The starting design is a 70-residue minibinder with three helices, and it lays its third helix and tail across a bacterial GFA family protein.

Target sequence: MSSLKSYQGGCHCGAIQFQISCEPITQGCQCNCSICRRKGATMSAQYFDEHFSLIQGQESLQCYQFGDHAVNHYFCKHCGIYPFHEVSDVPGRYRVNLGCIERVSLERLQIKTIDGASF

Starting binder: QSVAYIRRLRRRIRRRIRRFRRRNRRRRGGGLEEFEAEVDRAEAAGNAAKLEEALDLIQFLLEDIDDRVR

A model of the two together, with the target as the first chain:
């Protein structure tokens, strides 16, 4: 296996802590669709499944779903931060909020901009 | 990339486009039509990288867009 970097992440209040392992993070995604513009997050370009671990805070997660419930949108019920979401029909598959990941410089990321509103 | 791989990517993208249309019958932006045209061009050019990007895009849109919630 290639050498992977470990990144620590969490919400603002510290109740939720998680870890991912991946190649160095250089890309993120931003979308202007209704939920994305409201949550204001730069989301990971890739999914994380076997390389995602929730370290702490299962009890502090609140789930939001809409429409077909395709995604479990998680946020911290104490501070409101949206640290990651999970694909509902593929349990254990996540995208993460890169603003919650330590040692990621958001201003240095290559941002893939998605014009979801035009769809 | 092989012709079979290209065809498999296109088929996966088209299934997701159909699902997106069913969820989002009221959306009128035109972006989906432009996306379909780009997919058709990428397939015709045998451009697997563009098709892989297109698959990632439609998957992202399916995660976050459903016109039953605005």
């Amino acid at each position: 296996m290639s050498s992977l970097k470990s990144y620590q992440g969490g919400c603002h209040c510290g109740a939720i802590q998680f870890q991912i392992s991946c190649e160095p993070i250089t890309q993120g995604c931003q979308c202007n669709c209704s939920i994305c513009r409201r949550k204001g997050a730069t989301m990971s370009a890739q999914y994380f499944d076997e390389h995602f671990s929730l370290i702490q805070g299962q009890e502090s997660l609140q789930c939001y779903q809409f429409g077909d419930h395709a995604v479990n949108h998680y946020f911290c019920k104490h501070c409101g931060i949206y640290p990651f979401h999970e694909v509902s029909d593929v349990p254990g598959r996540y995208r993460v909020n890169l603003g919650c990941i330590e040692r990621v410089s958001l201003e240095r990321l290559q941002i893939k901009t998605i014009d979801g509103a035009s769809f | 990339q092989s012709v079979a791989y290209i065809r498999r990517l296109r088929r996966r993208i088209r299934r997701r486009i159909r699902r997106f249309r069913r969820r989002n019958r009221r959306r009128r932006g035109g972006g989906l039509e432009e996306f379909e045209a780009e997919v058709d061009r990428a397939e015709a050019a045998g451009n697997a990288a563009k098709l892989e990007e297109a698959l990632d895009l439609i998957q992202f849109l399916l995660e976050d867009i459903d016109d039953r919630v605005r």

All structures and binding effects here come from prediction, and none has been measured. On the binder's third helix, Phe60 rests against the target's Cys29, Cys31, Arg95 and Ile114, while Glu63 forms a salt bridge with that same arginine. Side chains from all three helices gather around the target's Phe119, and the tail follows the target loop from Phe66 to Asp68. Every substitution is in the binder and is made on the current lead, the best design so far.

We begin with Phe20Ile + Leu61Tyr + Asp64Leu. Phe20 and Leu61 touch the target's Phe119, and Asp64 touches its Ile35 and Cys36. Predicted affinity falls. No reliable pose emerges, so the contacts cannot tell us which substitution is responsible.

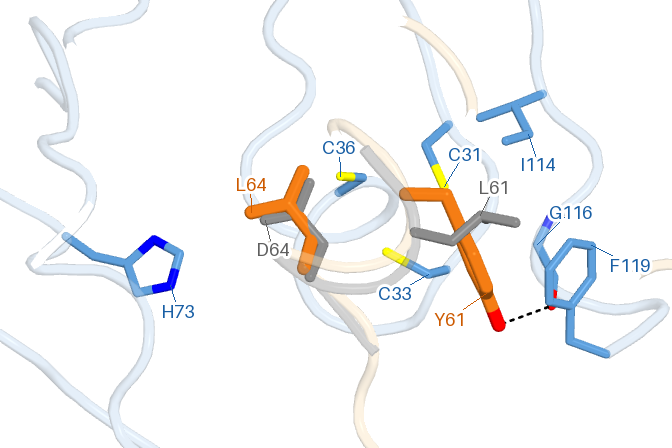
Asp64Leu and Leu61Tyr near the target's Cys36, Ile114 and Phe119, with old side chains gray, new ones orange and target residues blue. Dashes in these pictures mark polar contacts in a single prediction; some don't hold up in repeat predictions, and the text doesn't count them.

In Glu63Pro + Ile65Leu, the glutamate being replaced pairs with the target's Arg95, and the isoleucine meets its Cys33 and Gly116. Computed binding goes down, and the binder's placement becomes uncertain. Proline cannot make the salt bridge and probably distorts the helix.

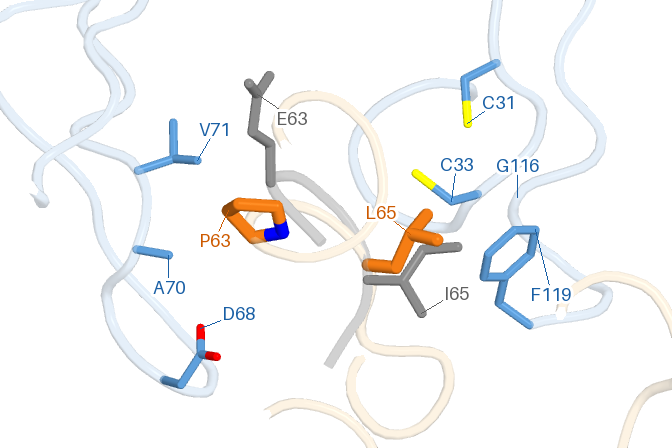
Glu63Pro and Ile65Leu with the target's Cys33, Val71 and Gly116.

Asp66Arg reverses a tail charge that lies close to the target's Asp68 and hydrogen-bonds to its backbone. The predicted effect is negative, with no dependable pose. An opposite charge is apparently not enough, perhaps because arginine is too long here.

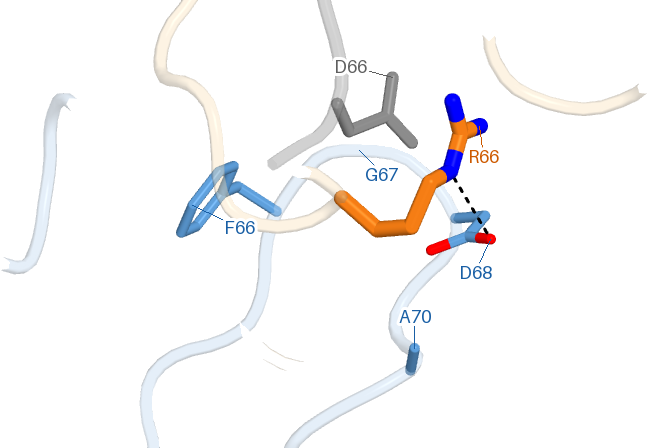
Asp66Arg beside the target's Phe66, Gly67 and Asp68.

Ile65Asp changes the start of the tail, against the target's Cys33 and Gly116. It is predicted to be deleterious. The pose is unresolved, but burying a charge in place of a hydrocarbon is a likely cost.

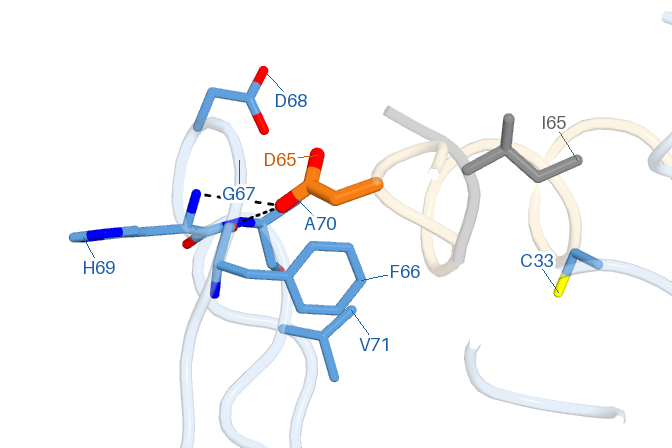
Ile65Asp with the target's Cys33, Phe66 and Val71.

Now consider Leu57Thr + Asp66Asn. Leu57, in the third helix, touches the target's Ile114, and Asp66 neighbors its Asp68. Predicted affinity rises, and this variant becomes the current lead. Thr57 keeps the old contact and adds a hydrogen bond to the target's Lys112, which also gains a salt bridge from the binder's Asp56. Asn66 hydrogen-bonds to the target's Asp68 without charge repulsion. Either substitution could account for the gain.

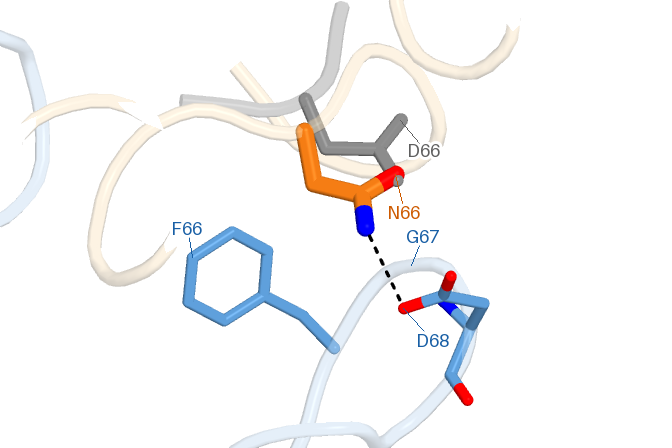
Asp66Asn beside the target's Phe66, Gly67 and Asp68.

In Ile17Val + Glu53Ser + Ile65Leu, Ile17 has no steady target partner, Glu53 grazes the target's Lys112, and Ile65 meets its Cys33 and Gly116. Computed binding goes down sharply. Without a trustworthy pose, the cause stays open.

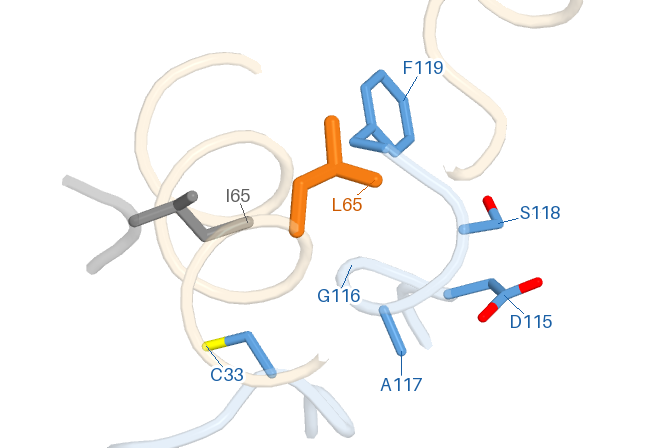
Ile65Leu, laid onto the earlier design's pose, near the target's Cys33, Gly116 and Phe119.

Gly29Arg + Gly30Ser + Asn66Asp replaces two glycines beside the target's Ser118 and the asparagine bonded to its Asp68. The combination is predicted to be neutral, and the lead stands. Ser30 loses glycine's backbone hydrogen bond to that serine, and the like charges return, so the contacts do not explain this tolerance.

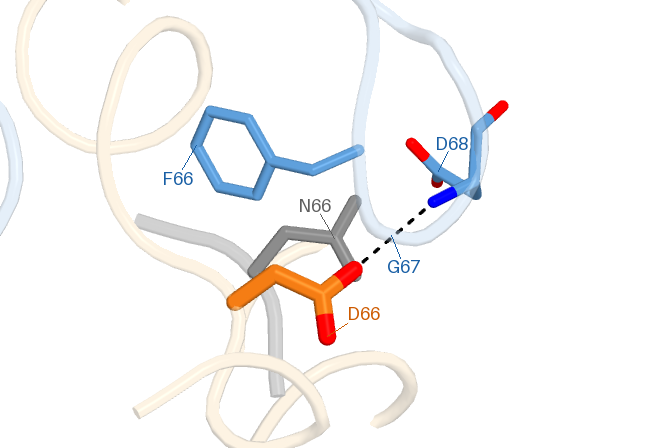
Asn66Asp with the target's Phe66, Gly67 and Asp68.

Next comes Arg16Ala + Asn47Asp + Asp64Val. Arg16, in the first helix, sits near the target's Arg93, Asn47 is in a loop with no steady contact, and Asp64 lies on the target's Ile35 and Cys36. Predicted affinity rises greatly, and all three substitutions carry forward. Val64 nestles against the target's Cys33 and Cys36, while Ala16 and Asp47 make no lasting contact. A better nonpolar match and relief of arginine repulsion may both contribute.

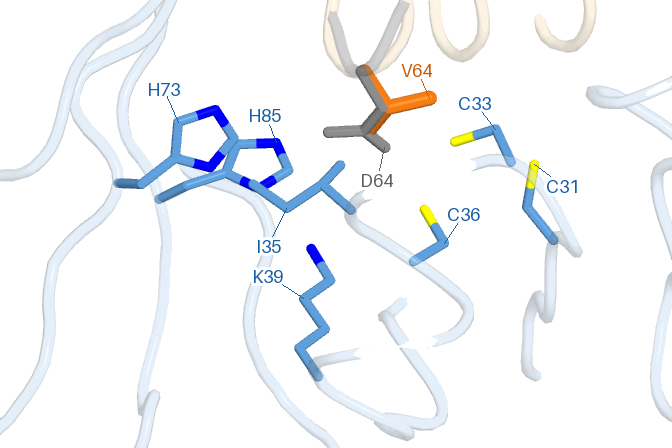
Asp64Val among the target's Cys33, Ile35 and Cys36.

Arg23Phe + Phe60Asp replaces a first-helix salt bridge to the target's Asp68 and the ring lying over its cysteines and Ile114. This is computed to be strongly unfavorable, and no convincing pose remains. Putting a carboxylate on that largely nonpolar patch is probably costly, as losing the salt bridge may be.

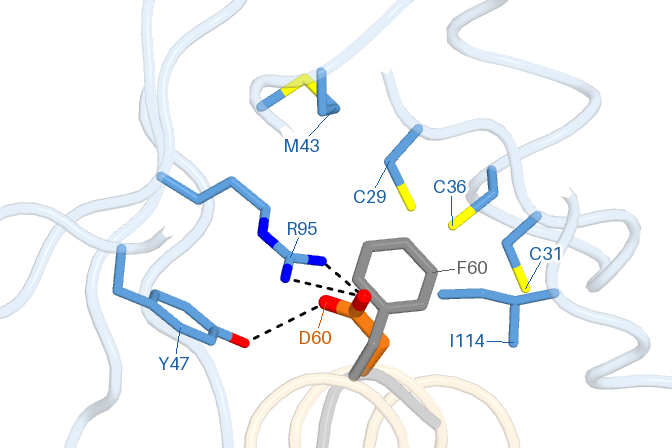
Phe60Asp with the target's Cys29, Cys31, Arg95 and Ile114.

In Gly31Leu + Asp56Val + Val69Asn, Gly31 shares a backbone hydrogen bond with the target's Ser118, Asp56 pairs with its Arg95 and Lys112, and Val69 brushes its Gly67. Computed binding goes far down. The placement is unreliable, but lost charge pairing and crowding at the glycine are plausible causes.

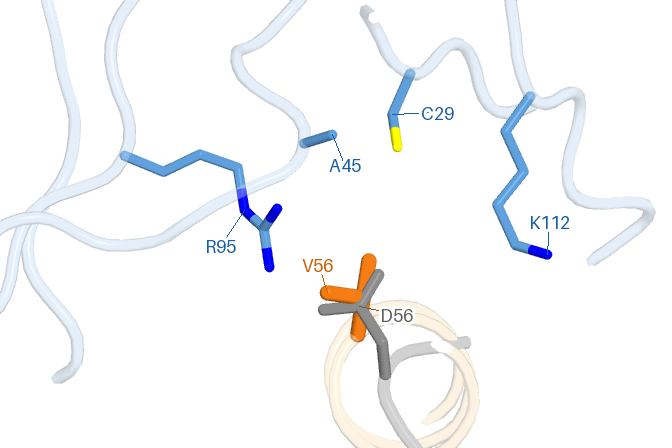
Asp56Val near the target's Arg95 and Lys112.

Ile65Leu now appears alone, at the contact with the target's Cys33 and Gly116. Predicted affinity is about unchanged, and the lead keeps isoleucine. Leucine touches the same pair, which suggests that the accompanying substitutions caused the earlier losses, although those variants came from different leads.

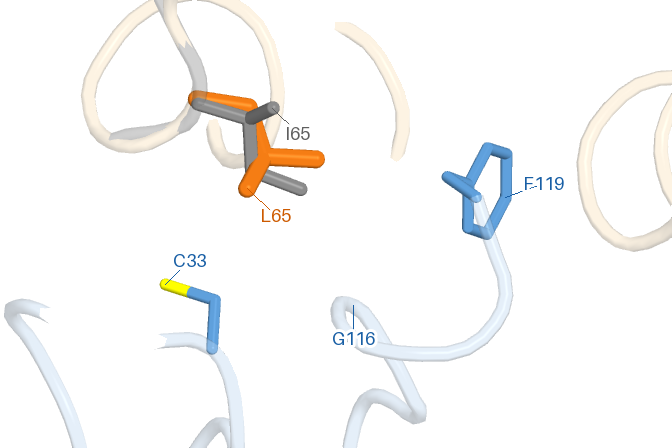
Ile65Leu with the target's Cys33, Gly116 and Phe119.

Asp67Pro alters a tail residue with no steady target contact. The predicted effect is neutral, and it is not kept. Proline skims the target's Gly67, and the binder's Asn66 loses its hydrogen bonds to the target's Asp68. Those bonds may be dispensable, or offset by the binder's Val69 reaching the target's Ser34.

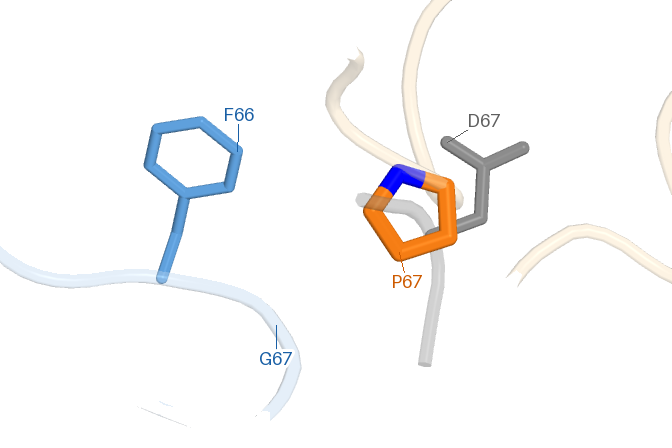
Asp67Pro beside the target's Phe66 and Gly67.

Phe20Arg + Val69Glu changes a first-helix ring against the target's Phe119 and a valine grazing its Gly67. Predicted affinity falls steeply. Arg20 hydrogen-bonds to the backbone of that phenylalanine, Glu69 stays peripheral, and backbone bonds elsewhere disappear. A polar bond seems a poor replacement for aromatic packing, though the glutamate may share the blame.

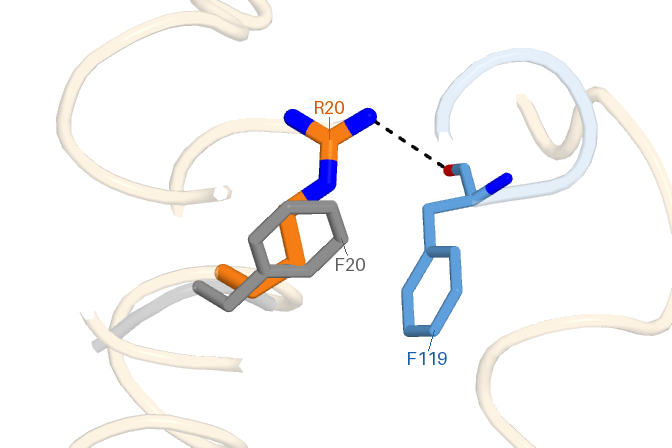
Phe20Arg next to the target's Phe119.

In Phe35Ile + Asn66Asp, Phe35 reaches from the second helix to the target's Phe119, and Asn66 bonds to its Asp68. The pair is computed to be unfavorable. Ile35 still touches the ring, but perhaps less snugly, and Asp66 again brings two negative charges together. Since an earlier variant tolerated that aspartate, suspicion leans toward Ile35.

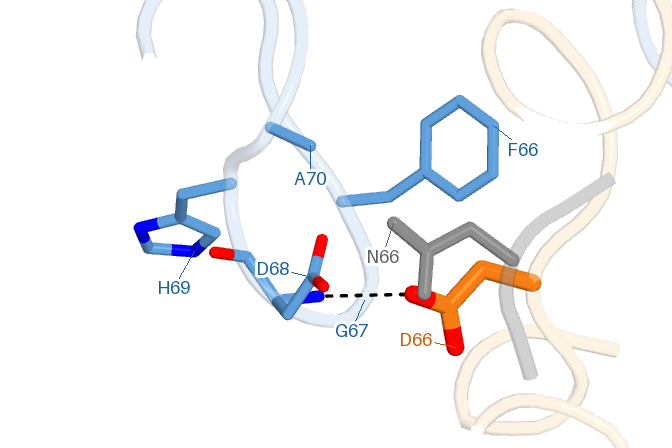
Asn66Asp along the target's loop from Phe66 to Ala70.

Gly31Trp + Ile65Asn replaces the glycine bonded to the target's Ser118 and the isoleucine on its Cys33 and Gly116. The predicted effect is strongly negative. Trp31 leans on the target's Phe119, apparently displacing the binder's Phe35, and the backbone bonds to the serine vanish. Asn65 makes only glancing contact, so both sites may suffer.

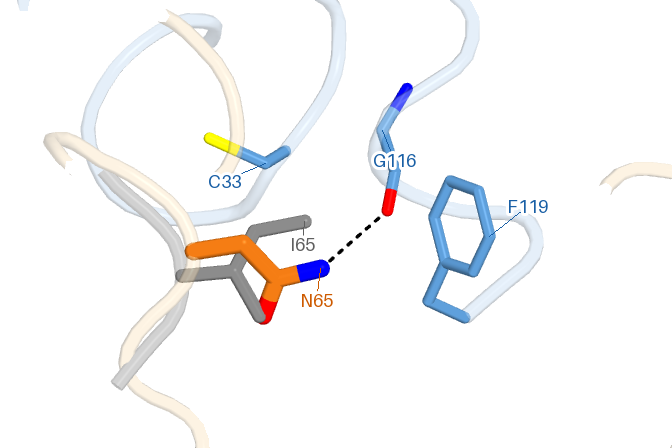
Ile65Asn with the target's Cys33, Gly116 and Phe119.

Glu34Arg reverses a second-helix charge that has no steady target partner. Computed binding goes up, making this the current lead. Arg34 only brushes the target's Ser118, which hardly explains the gain. Longer-range attraction to the target's Asp115 is one possibility.

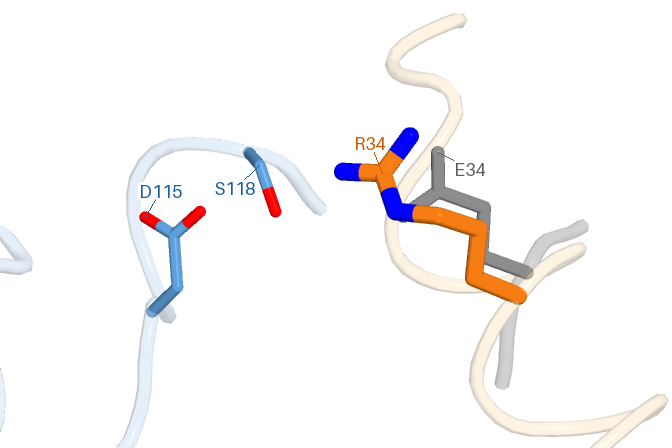
Glu34Arg near the target's Asp115 and Ser118.

In Leu61Phe + Ile65Met, the leucine touches the target's Ile114 and Phe119, and the isoleucine its Cys33 and Gly116. The variant is predicted to be deleterious. Both positions keep their partners, and Phe61 adds the target's Cys31 and Gly116, but the tail loses contacts with its Asp68 and His69. Extra bulk may shift the tail.

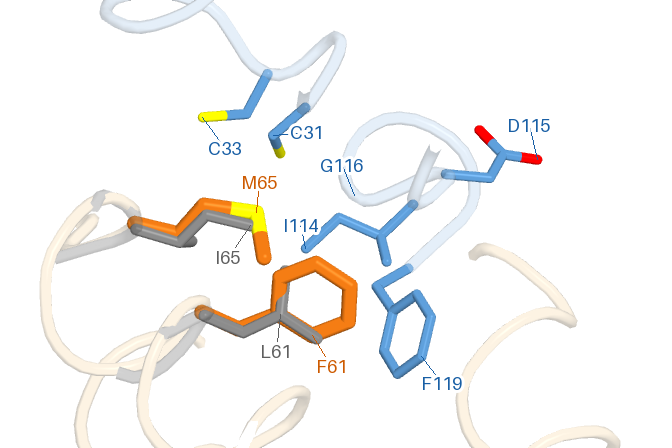
Leu61Phe and Ile65Met among the target's Cys31, Cys33, Ile114 and Phe119.

Glu36Arg changes another second-helix glutamate without a steady target contact. Computed binding holds level, and the lead stays. Arg36 finds no partner either, so added positive charge does not seem to help everywhere.

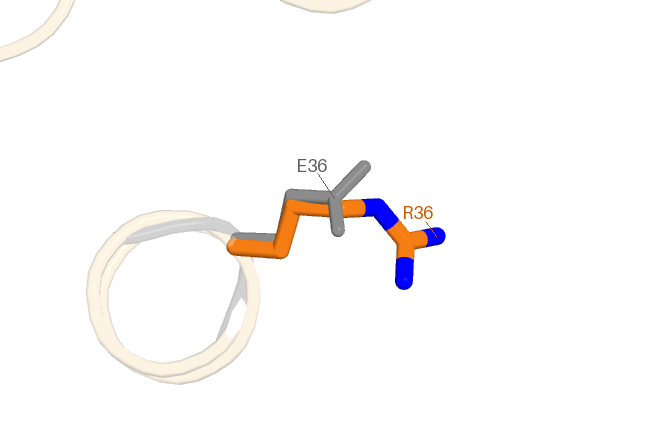
Glu36Arg, with no target residue close enough to be drawn.

The best design overall carries Arg16Ala + Glu34Arg + Asn47Asp + Leu57Thr + Asp64Val + Asp66Asn. Its interface is modelled with confidence, and its predicted binding is far better than that of the start.

Final binder: QSVAYIRRLRRRIRRAIRRFRRRNRRRRGGGLERFEAEVDRAEAAGDAAKLEEALDTIQFLLEVINDRVR

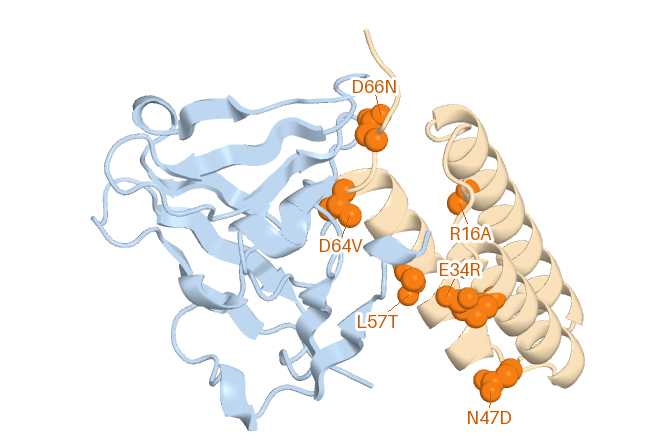
The whole final complex, with the target pale blue, the binder pale orange and side chains that differ from the start as orange spheres.

So what does this target want? The predictions favor a nonpolar core on the binder: phenylalanine at 60, leucine at 61, valine at 64 and isoleucine or leucine at 65, covering the target's cysteines and Ile114. The binder's Phe20, Leu32 and Phe35 enclose the target's Phe119, while its Gly31 lets the backbone reach the target's Ser118.

Around that core, they favor acidic binder residues at 56 and 63 facing the target's Arg95, threonine at 57 facing its Lys112, and uncharged residues at 16 and 66, although aspartate at 66 can be tolerated. Arginine at 34 is the only gain traced to a single substitution, and most other preferences rest on combined changes. The predictions argue against aspartate at 65 and arginine at 66 and, less directly, against charge at 20 or 60, proline at 63, and extra bulk at 31 or 61.